Substitutions in a nanobody against a Ktedonobacterales CYTH domain-containing protein

The target is a CYTH domain-containing protein from Ktedonobacterales, possibly one domain of a longer chain. The site is largely helical, with an adjoining loop, and consists of a hydrophobic patch bordered by charged residues.

Target sequence: MIEAELKCRLTPDVRSKLNDYLGTMQWRGDVHNLDIYYDTASWELLRRAVFVRIRNQARLEFKFNEQAEQHHVHCTERTFPLTASGAAIEQINGLFASFLPAWHAASDVTTAITGNYLIELARIDNRREVYTDGLLEVSIDVVEGLGNFLEMEICCSETQEIEKALATLQRLAHDLRAEHIQVGYVELWLREHNLAAYQAGRYHL

Starting nanobody (VHH) sequence: QLQLVESGGGLVQAGGSMRLSCAASRNIERDVVGWHRQAPGKQRELVAKILYETTLYADSVKGRFTISRDNTKNTVYLQMNSLKVEDTAVYYCAASHAFSGDTYWGQGTQVTVSS

Predicted complex (target, then binder):
Amino acid sequence: MIEAELKCRLTPDVRSKLNDYLGTMQWRGDVHNLDIYYDTASWELLRRAVFVRIRNQARLEFKFNEQAEQHHVHCTERTFPLTASGAAIEQINGLFASFLPAWHAASDVTTAITGNYLIELARIDNRREVYTDGLLEVSIDVVEGLGNFLEMEICCSETQEIEKALATLQRLAHDLRAEHIQVGYVELWLREHNLAAYQAGRYHL
Amino acid sequence: QLQLVESGGGLVQAGGSMRLSCAASRNIERDVVGWHRQAPGKQRELVAKILYETTLYADSVKGRFTISRDNTKNTVYLQMNSLKVEDTAVYYCAASHAFSGDTYWGQGTQVTVSS
């Protein structure tokens, strides 16, 4: 499953136009995500466009691109319980080792992070409202310290559907007069709070 | 205000094909337009939706049904192939302007698939 998505700033004008449309959609719920991102002190993960986070003190998540040559935006997400053991912790150690050559395998996530000297890179505190009409998913985000955002996404089953879905999202954003944001919340946070890390990262595609 | 008129329903043998039309009283280029159906004794369910060129299908009709639109005629179509008896239902067209809270429904057209 492939997702076409577009992130925009949510201004009062955009919110006003969007509210009428949301009235025809089904509310799916509210989500609070506190994401703590980790990297080495030299930003080895960021330099490889790998993002590792602990979400809500419950899940360890990896976001990366499995293809070395990047002409298309294509992201893989891997999710593990923070309490992972057995086969799951072996998979976690394998992923880390594939990105970090000096990785020391550990028996649990907490030991893996501390024992390999991973430190907090960024903290993203997001309160999200989610709506859908089956075709489109709309997320309204209030991100502490960054502001208000809109994400729109369409799920695709085939690569050729992605271009049409992106075109649909771009037309919707245009009709809303919404400013497109081409980076994620971590990148926005780093731009404001750690410019050196921001400049070291691989975001430009 | 938007009026929607469905047409093209009727009786068809299982395995056959049928094309439904939904004619709108105004331009619907920027509307989310969908086909829904209600079988006897069942709840109304989504069949297909279209917004611009992006489409969504219910799992039960994927690969058999195709939604399309002709904006010059203010019309949305549902091409139904490989019809099954369980496709028997009243089919309704629905439209919502992308940035409006109102959903408009047609009166429905009966599709009956005989074995």

Every structure and binding outcome here is computed, and none comes from an experiment. Residues are numbered sequentially along each chain, not by an antibody scheme.

In the starting design, CDR1 residues Glu29 and Arg30 form salt bridges with target Arg171 and Asp175, respectively. CDR2 spans the target's Asp133 to Leu135 loop and the helix bearing Thr168, while CDR3 lies against target Tyr21 and nearby leucines. Each round alters the nanobody and is compared with the parent sequence, meaning the best design up to that point.

Round 1. Gly101Tyr in CDR3 lowers predicted affinity. The glycine only grazes target Asp20 and Thr24, and the variant has no reliable placement on the target. A bulky ring may not fit here, or the loop may need the flexibility of glycine.

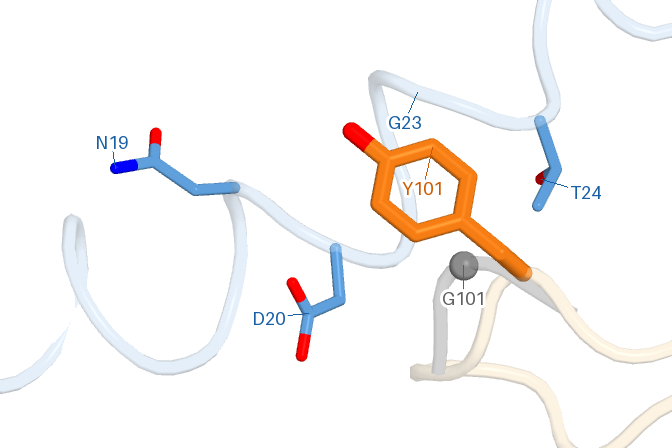
Gly101Tyr near target Asp20 and Thr24, with the old side chain in gray, the new one in orange and target residues in blue. Each close-up shows one of several predicted models, with close polar atoms joined by dashes; only those that persist from model to model count as bonds in the text.

Round 2. Leu51Pro in CDR2 is predicted to be harmful. Leucine rests against target Leu135, Thr168 and Leu172, whereas the proline variant cannot be positioned with confidence. Proline has less reach and restricts the backbone, either of which could disturb this hydrophobic contact.

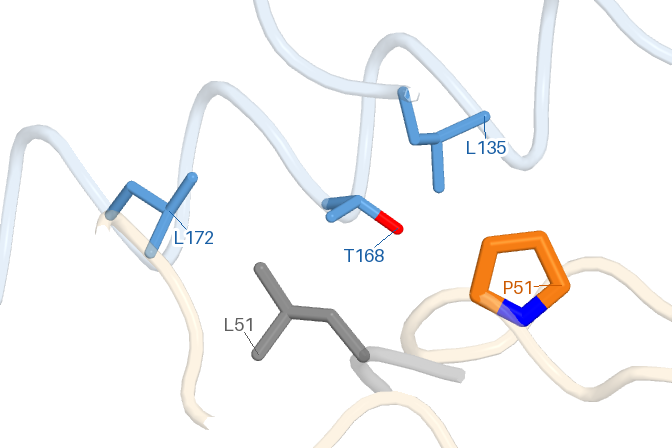
Leu51Pro with target Leu135, Thr168 and Leu172.

Round 3. With Phe99Leu in CDR3, the modelled interaction gets weaker. The phenyl ring lies among target Tyr21, Leu172, Asp175 and Leu176. The variant's contacts are uncertain, but the result suggests that a smaller, nonaromatic side chain covers this patch less well.

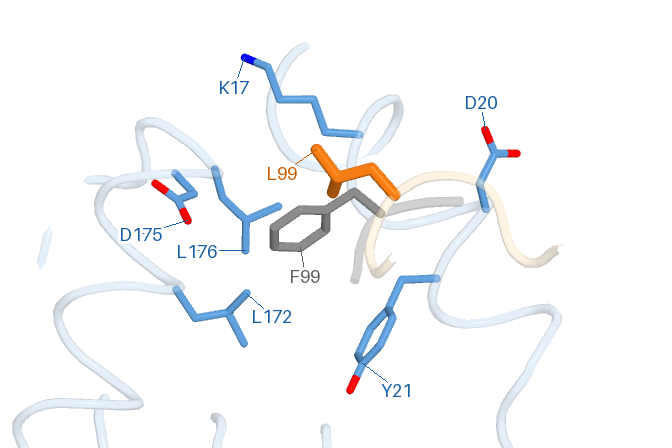
Phe99Leu among target Lys17, Tyr21, Leu172, Asp175 and Leu176.

Round 4. Predicted affinity is lower with Leu56Asn in CDR2. Leucine covers Gly134 and Leu135 of the target loop, and no dependable complex emerges for the variant. A polar amide is probably a poor match for this nonpolar surface.

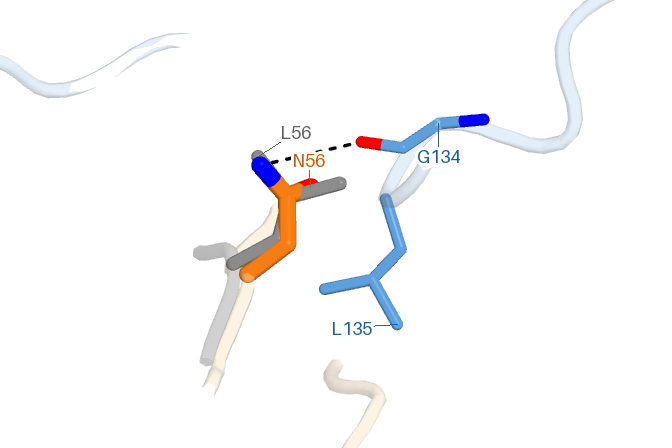
Leu56Asn beside target Gly134 and Leu135.

Round 5. Thr54His in CDR2 and Ala98Trp in CDR3 together weaken the modelled interaction. Thr54 contacts target Leu135, Ile154 and Thr168, hydrogen bonding to the last, and Ala98 touches target Tyr21. Either larger side chain could crowd the interface, but the variant's placement is unresolved and the two effects cannot be separated.

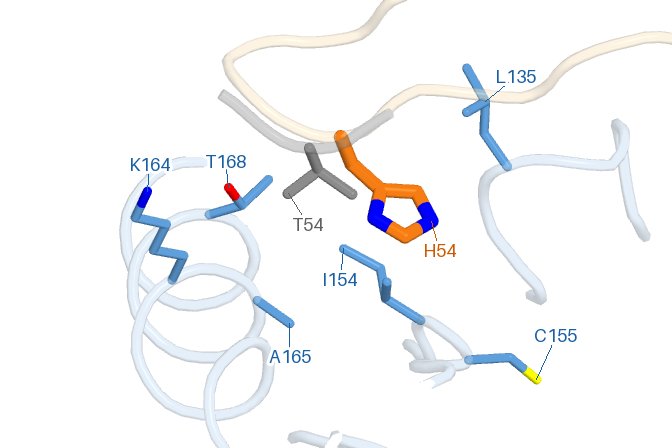
Thr54His with target Leu135, Ile154, Lys164 and Thr168.

Round 6. The pairing of Tyr52Glu in CDR2 with Gly101His is predicted to be harmful. Tyr52 lies along target Thr168 and Arg171 and hydrogen bonds to target Asp175. Glutamate would remove the ring and could bring a like charge near that aspartate, while histidine adds bulk where tyrosine fares poorly in round 1. Without a trustworthy model of the variant, either cause is possible.

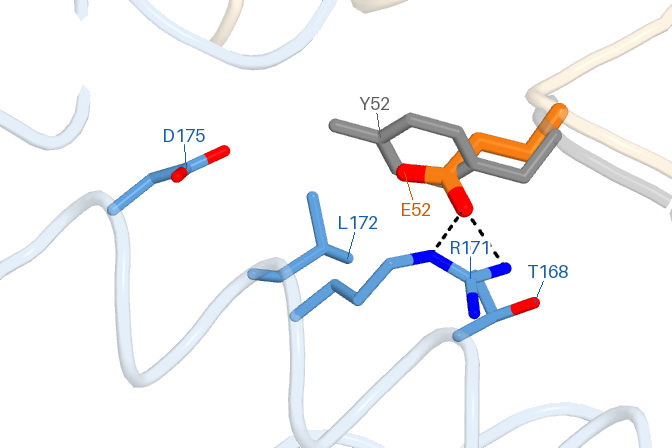
Tyr52Glu with target Thr168, Arg171, Leu172 and Asp175.

Round 7. Arg30Lys in CDR1, combined with Phe99Leu, gives lower predicted affinity. Lysine keeps the charge that pairs Arg30 with target Asp175, but the complex is too uncertain to show whether the salt bridge survives. Phe99Leu is unfavorable alone and may be explanation enough.

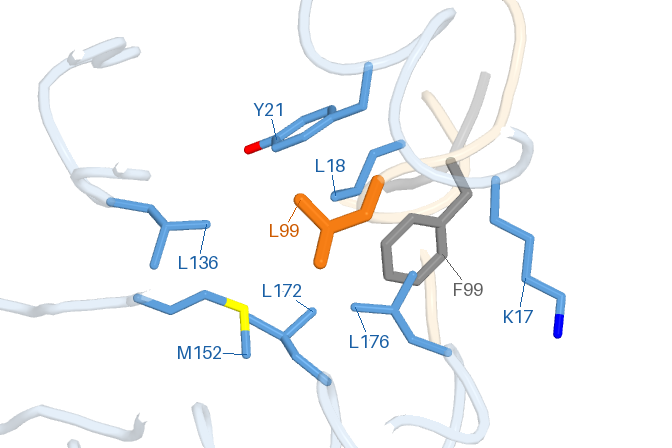
Phe99Leu with target Lys17, Leu18, Tyr21, Leu172 and Leu176.

Round 8. Leu56Arg makes the modelled interaction weaker. The leucine contact with target Gly134 and Leu135 gives way to an ill-defined arrangement. As with asparagine, the likely cost is the loss of a compact hydrophobic group against the loop.

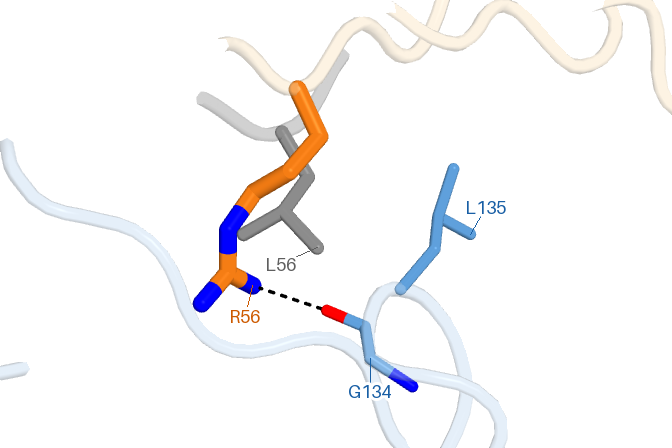
Leu56Arg beside target Gly134 and Leu135.

Round 9. Lys49Tyr in CDR2 is predicted to be harmful. Lysine donates a hydrogen bond to the backbone of target Asp133. The variant is not reliably placed, but a rigid, neutral ring presumably cannot stand in for a flexible amine beside this acidic residue.

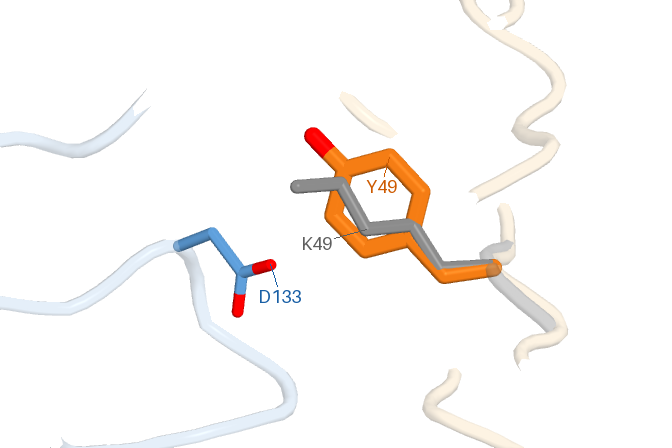
Lys49Tyr near target Asp133, with the variant superimposed on the pose of the parent sequence.

Round 10. Leu56Asp lowers predicted affinity. Again no credible arrangement replaces the packing against target Gly134 and Leu135. Neutral polar, positive and negative replacements all fare worse, which points to a need for hydrophobicity. The starting design is still the parent sequence.

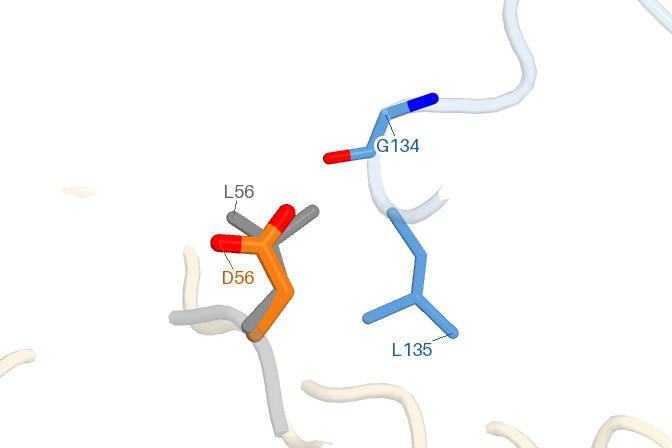
Leu56Asp beside target Gly134 and Leu135.

Round 11. With Ala98Ile, predicted affinity is much higher. Alanine reaches only target Tyr21, whereas isoleucine meets both Tyr21 and Leu172. Nanobody Val32 also gains contact with target Tyr21, and target Leu172 now touches nanobody Tyr52 instead of Phe99. The branched side chain appears to fill hydrophobic space that alanine leaves empty. This variant becomes the parent sequence.

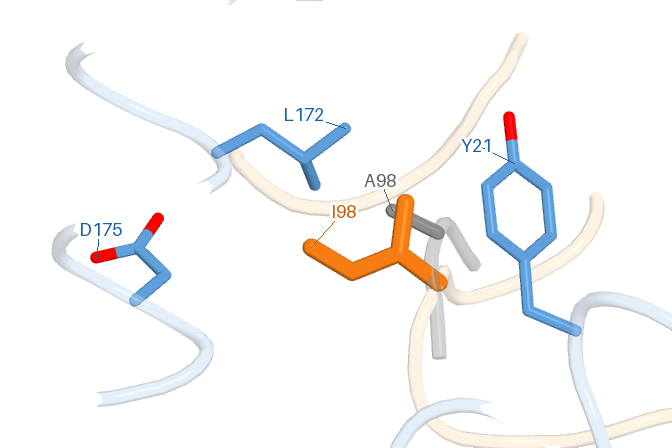
Ala98Ile with target Tyr21, Leu172 and Asp175.

Round 12. The modelled interaction gets much weaker with Lys49Phe. In the current parent sequence, lysine makes both a salt bridge with target Asp133 and a hydrogen bond to its backbone. A phenyl ring can form neither, and the variant has no well-defined position. Together with round 9, this argues against an aromatic residue here.

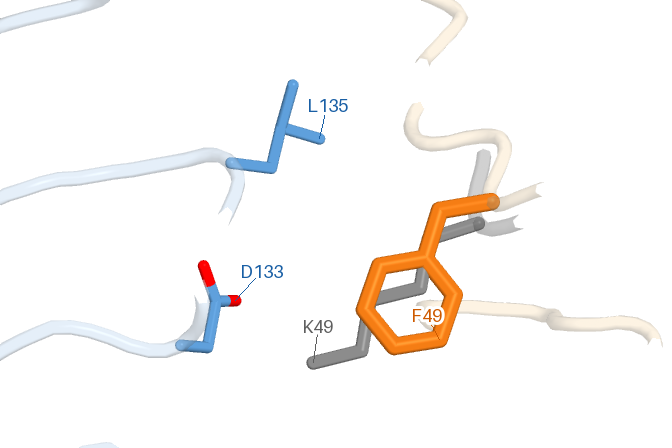
Lys49Phe with target Asp133 and Leu135.

Round 13. Lys49Arg and Ile98Leu together lower predicted affinity. Arginine keeps the hydrogen bond to the backbone of target Asp133 but loses the salt bridge. Leucine retains the contacts with target Tyr21 and Leu172, and nanobody Glu53 gains one with target Lys164. The missing salt bridge or the altered branching at position 98 could be responsible, as neither substitution is tested alone.

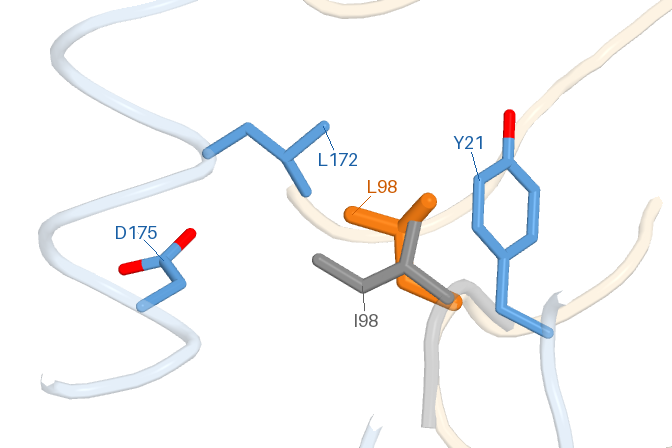
Ile98Leu with target Tyr21, Leu172 and Asp175.

Round 14. Asp102Arg in CDR3 is predicted to be harmless, with no clear gain. Aspartate only brushes target Thr24 and arginine finds no consistent partner, which probably explains why charge reversal is tolerated. Nanobody Ile98 loses its contact with target Tyr21 at no evident cost. The substitution is not carried forward.

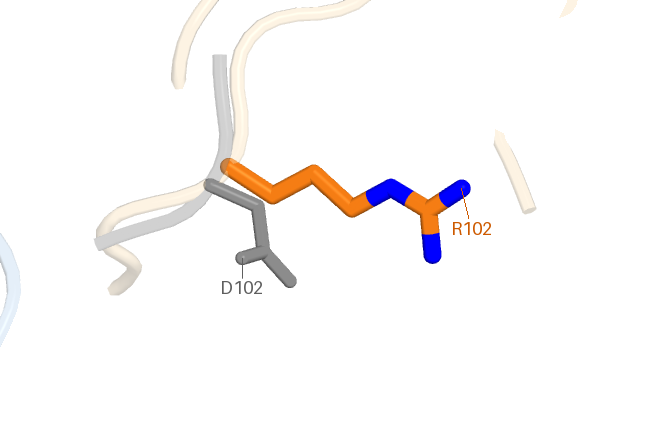
Asp102Arg, with no target residue near enough to be drawn.

Round 15. Thr54Ala in CDR2 with Ser96Thr in CDR3 is predicted to be helpful. Thr96 sits against target Thr24, which serine scarcely reaches. Ala54 keeps the packing and backbone hydrogen bond with target Thr168, but gives up the side-chain hydrogen bond and the contacts with target Leu135 and Ile154. Nearby, nanobody Glu53 gains contact with target Lys164 and a backbone hydrogen bond to target Thr168. Nanobody Lys49 replaces Leu51 against target Leu135, and nanobody Ile98 parts from target Leu172. Alanine may let CDR2 settle against the helix while threonine extends the CDR3 contact, though neither can be credited alone. Both enter the parent sequence.

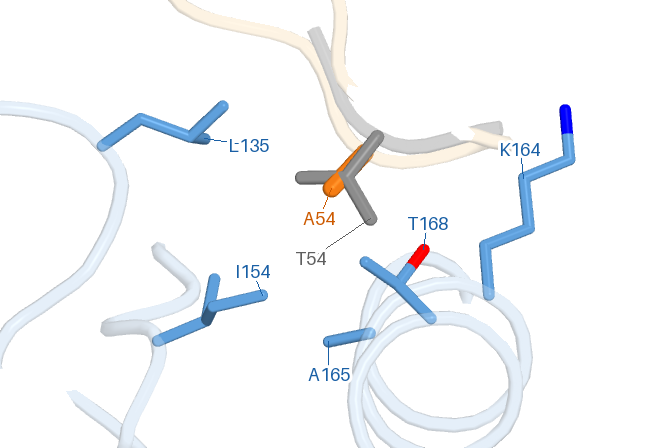
Thr54Ala with target Leu135, Ile154, Lys164 and Thr168.

Round 16. Glu53Asp in CDR2 leaves predicted affinity about the same. The shorter side chain loses contact with target Lys164, while the backbone hydrogen bond to target Thr168 persists, suggesting that the lost packing contributes little. The parent sequence keeps Glu53.

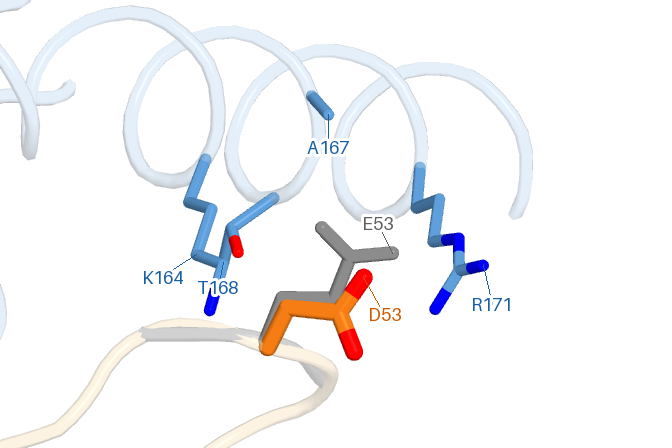
Glu53Asp with target Lys164, Ala167, Thr168 and Arg171.

The best design overall is that of round 15, carrying Thr54Ala, Ser96Thr and Ala98Ile. Its predicted affinity is much higher than that of the starting design, and its interface is modelled with moderate confidence.

Final nanobody sequence: QLQLVESGGGLVQAGGSMRLSCAASRNIERDVVGWHRQAPGKQRELVAKILYEATLYADSVKGRFTISRDNTKNTVYLQMNSLKVEDTAVYYCAATHIFSGDTYWGQGTQVTVSS

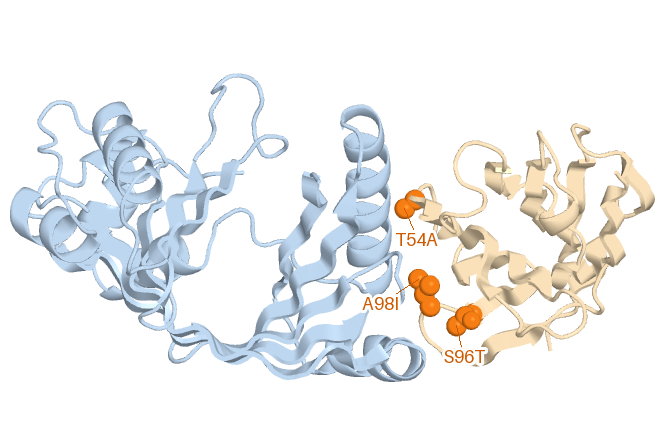
The whole final complex, with the target in pale blue, the nanobody in pale orange and the side chains that differ from the start as orange spheres.

The predictions favor a binder whose CDR3 fits closely into the hydrophobic patch around target Tyr21, Leu172 and Leu176. Isoleucine at nanobody position 98 is the only isolated gain, and a large one, while phenylalanine is preferred to leucine at 99. Against the target loop, the models favor Lys49 for its polar contacts with target Asp133 and hydrophobic Leu56 over target Gly134 and Leu135. Along the helix, they retain nanobody Leu51 and Tyr52 and the salt bridges from Glu29 and Arg30, although only Leu51 among these is tested alone. A small residue at 54 and threonine at 96 are favored as a pair.

The models disfavor aromatic residues at nanobody position 49, proline at 51, polar or charged residues at 56 and tyrosine in place of Gly101. Histidine at 54 with tryptophan at 98, glutamate at 52 with histidine at 101, and even the conservative arginine at 49 with leucine at 98 are unfavorable as combinations. Positions 53 and 102 tolerate the substitutions tried, with no predicted benefit.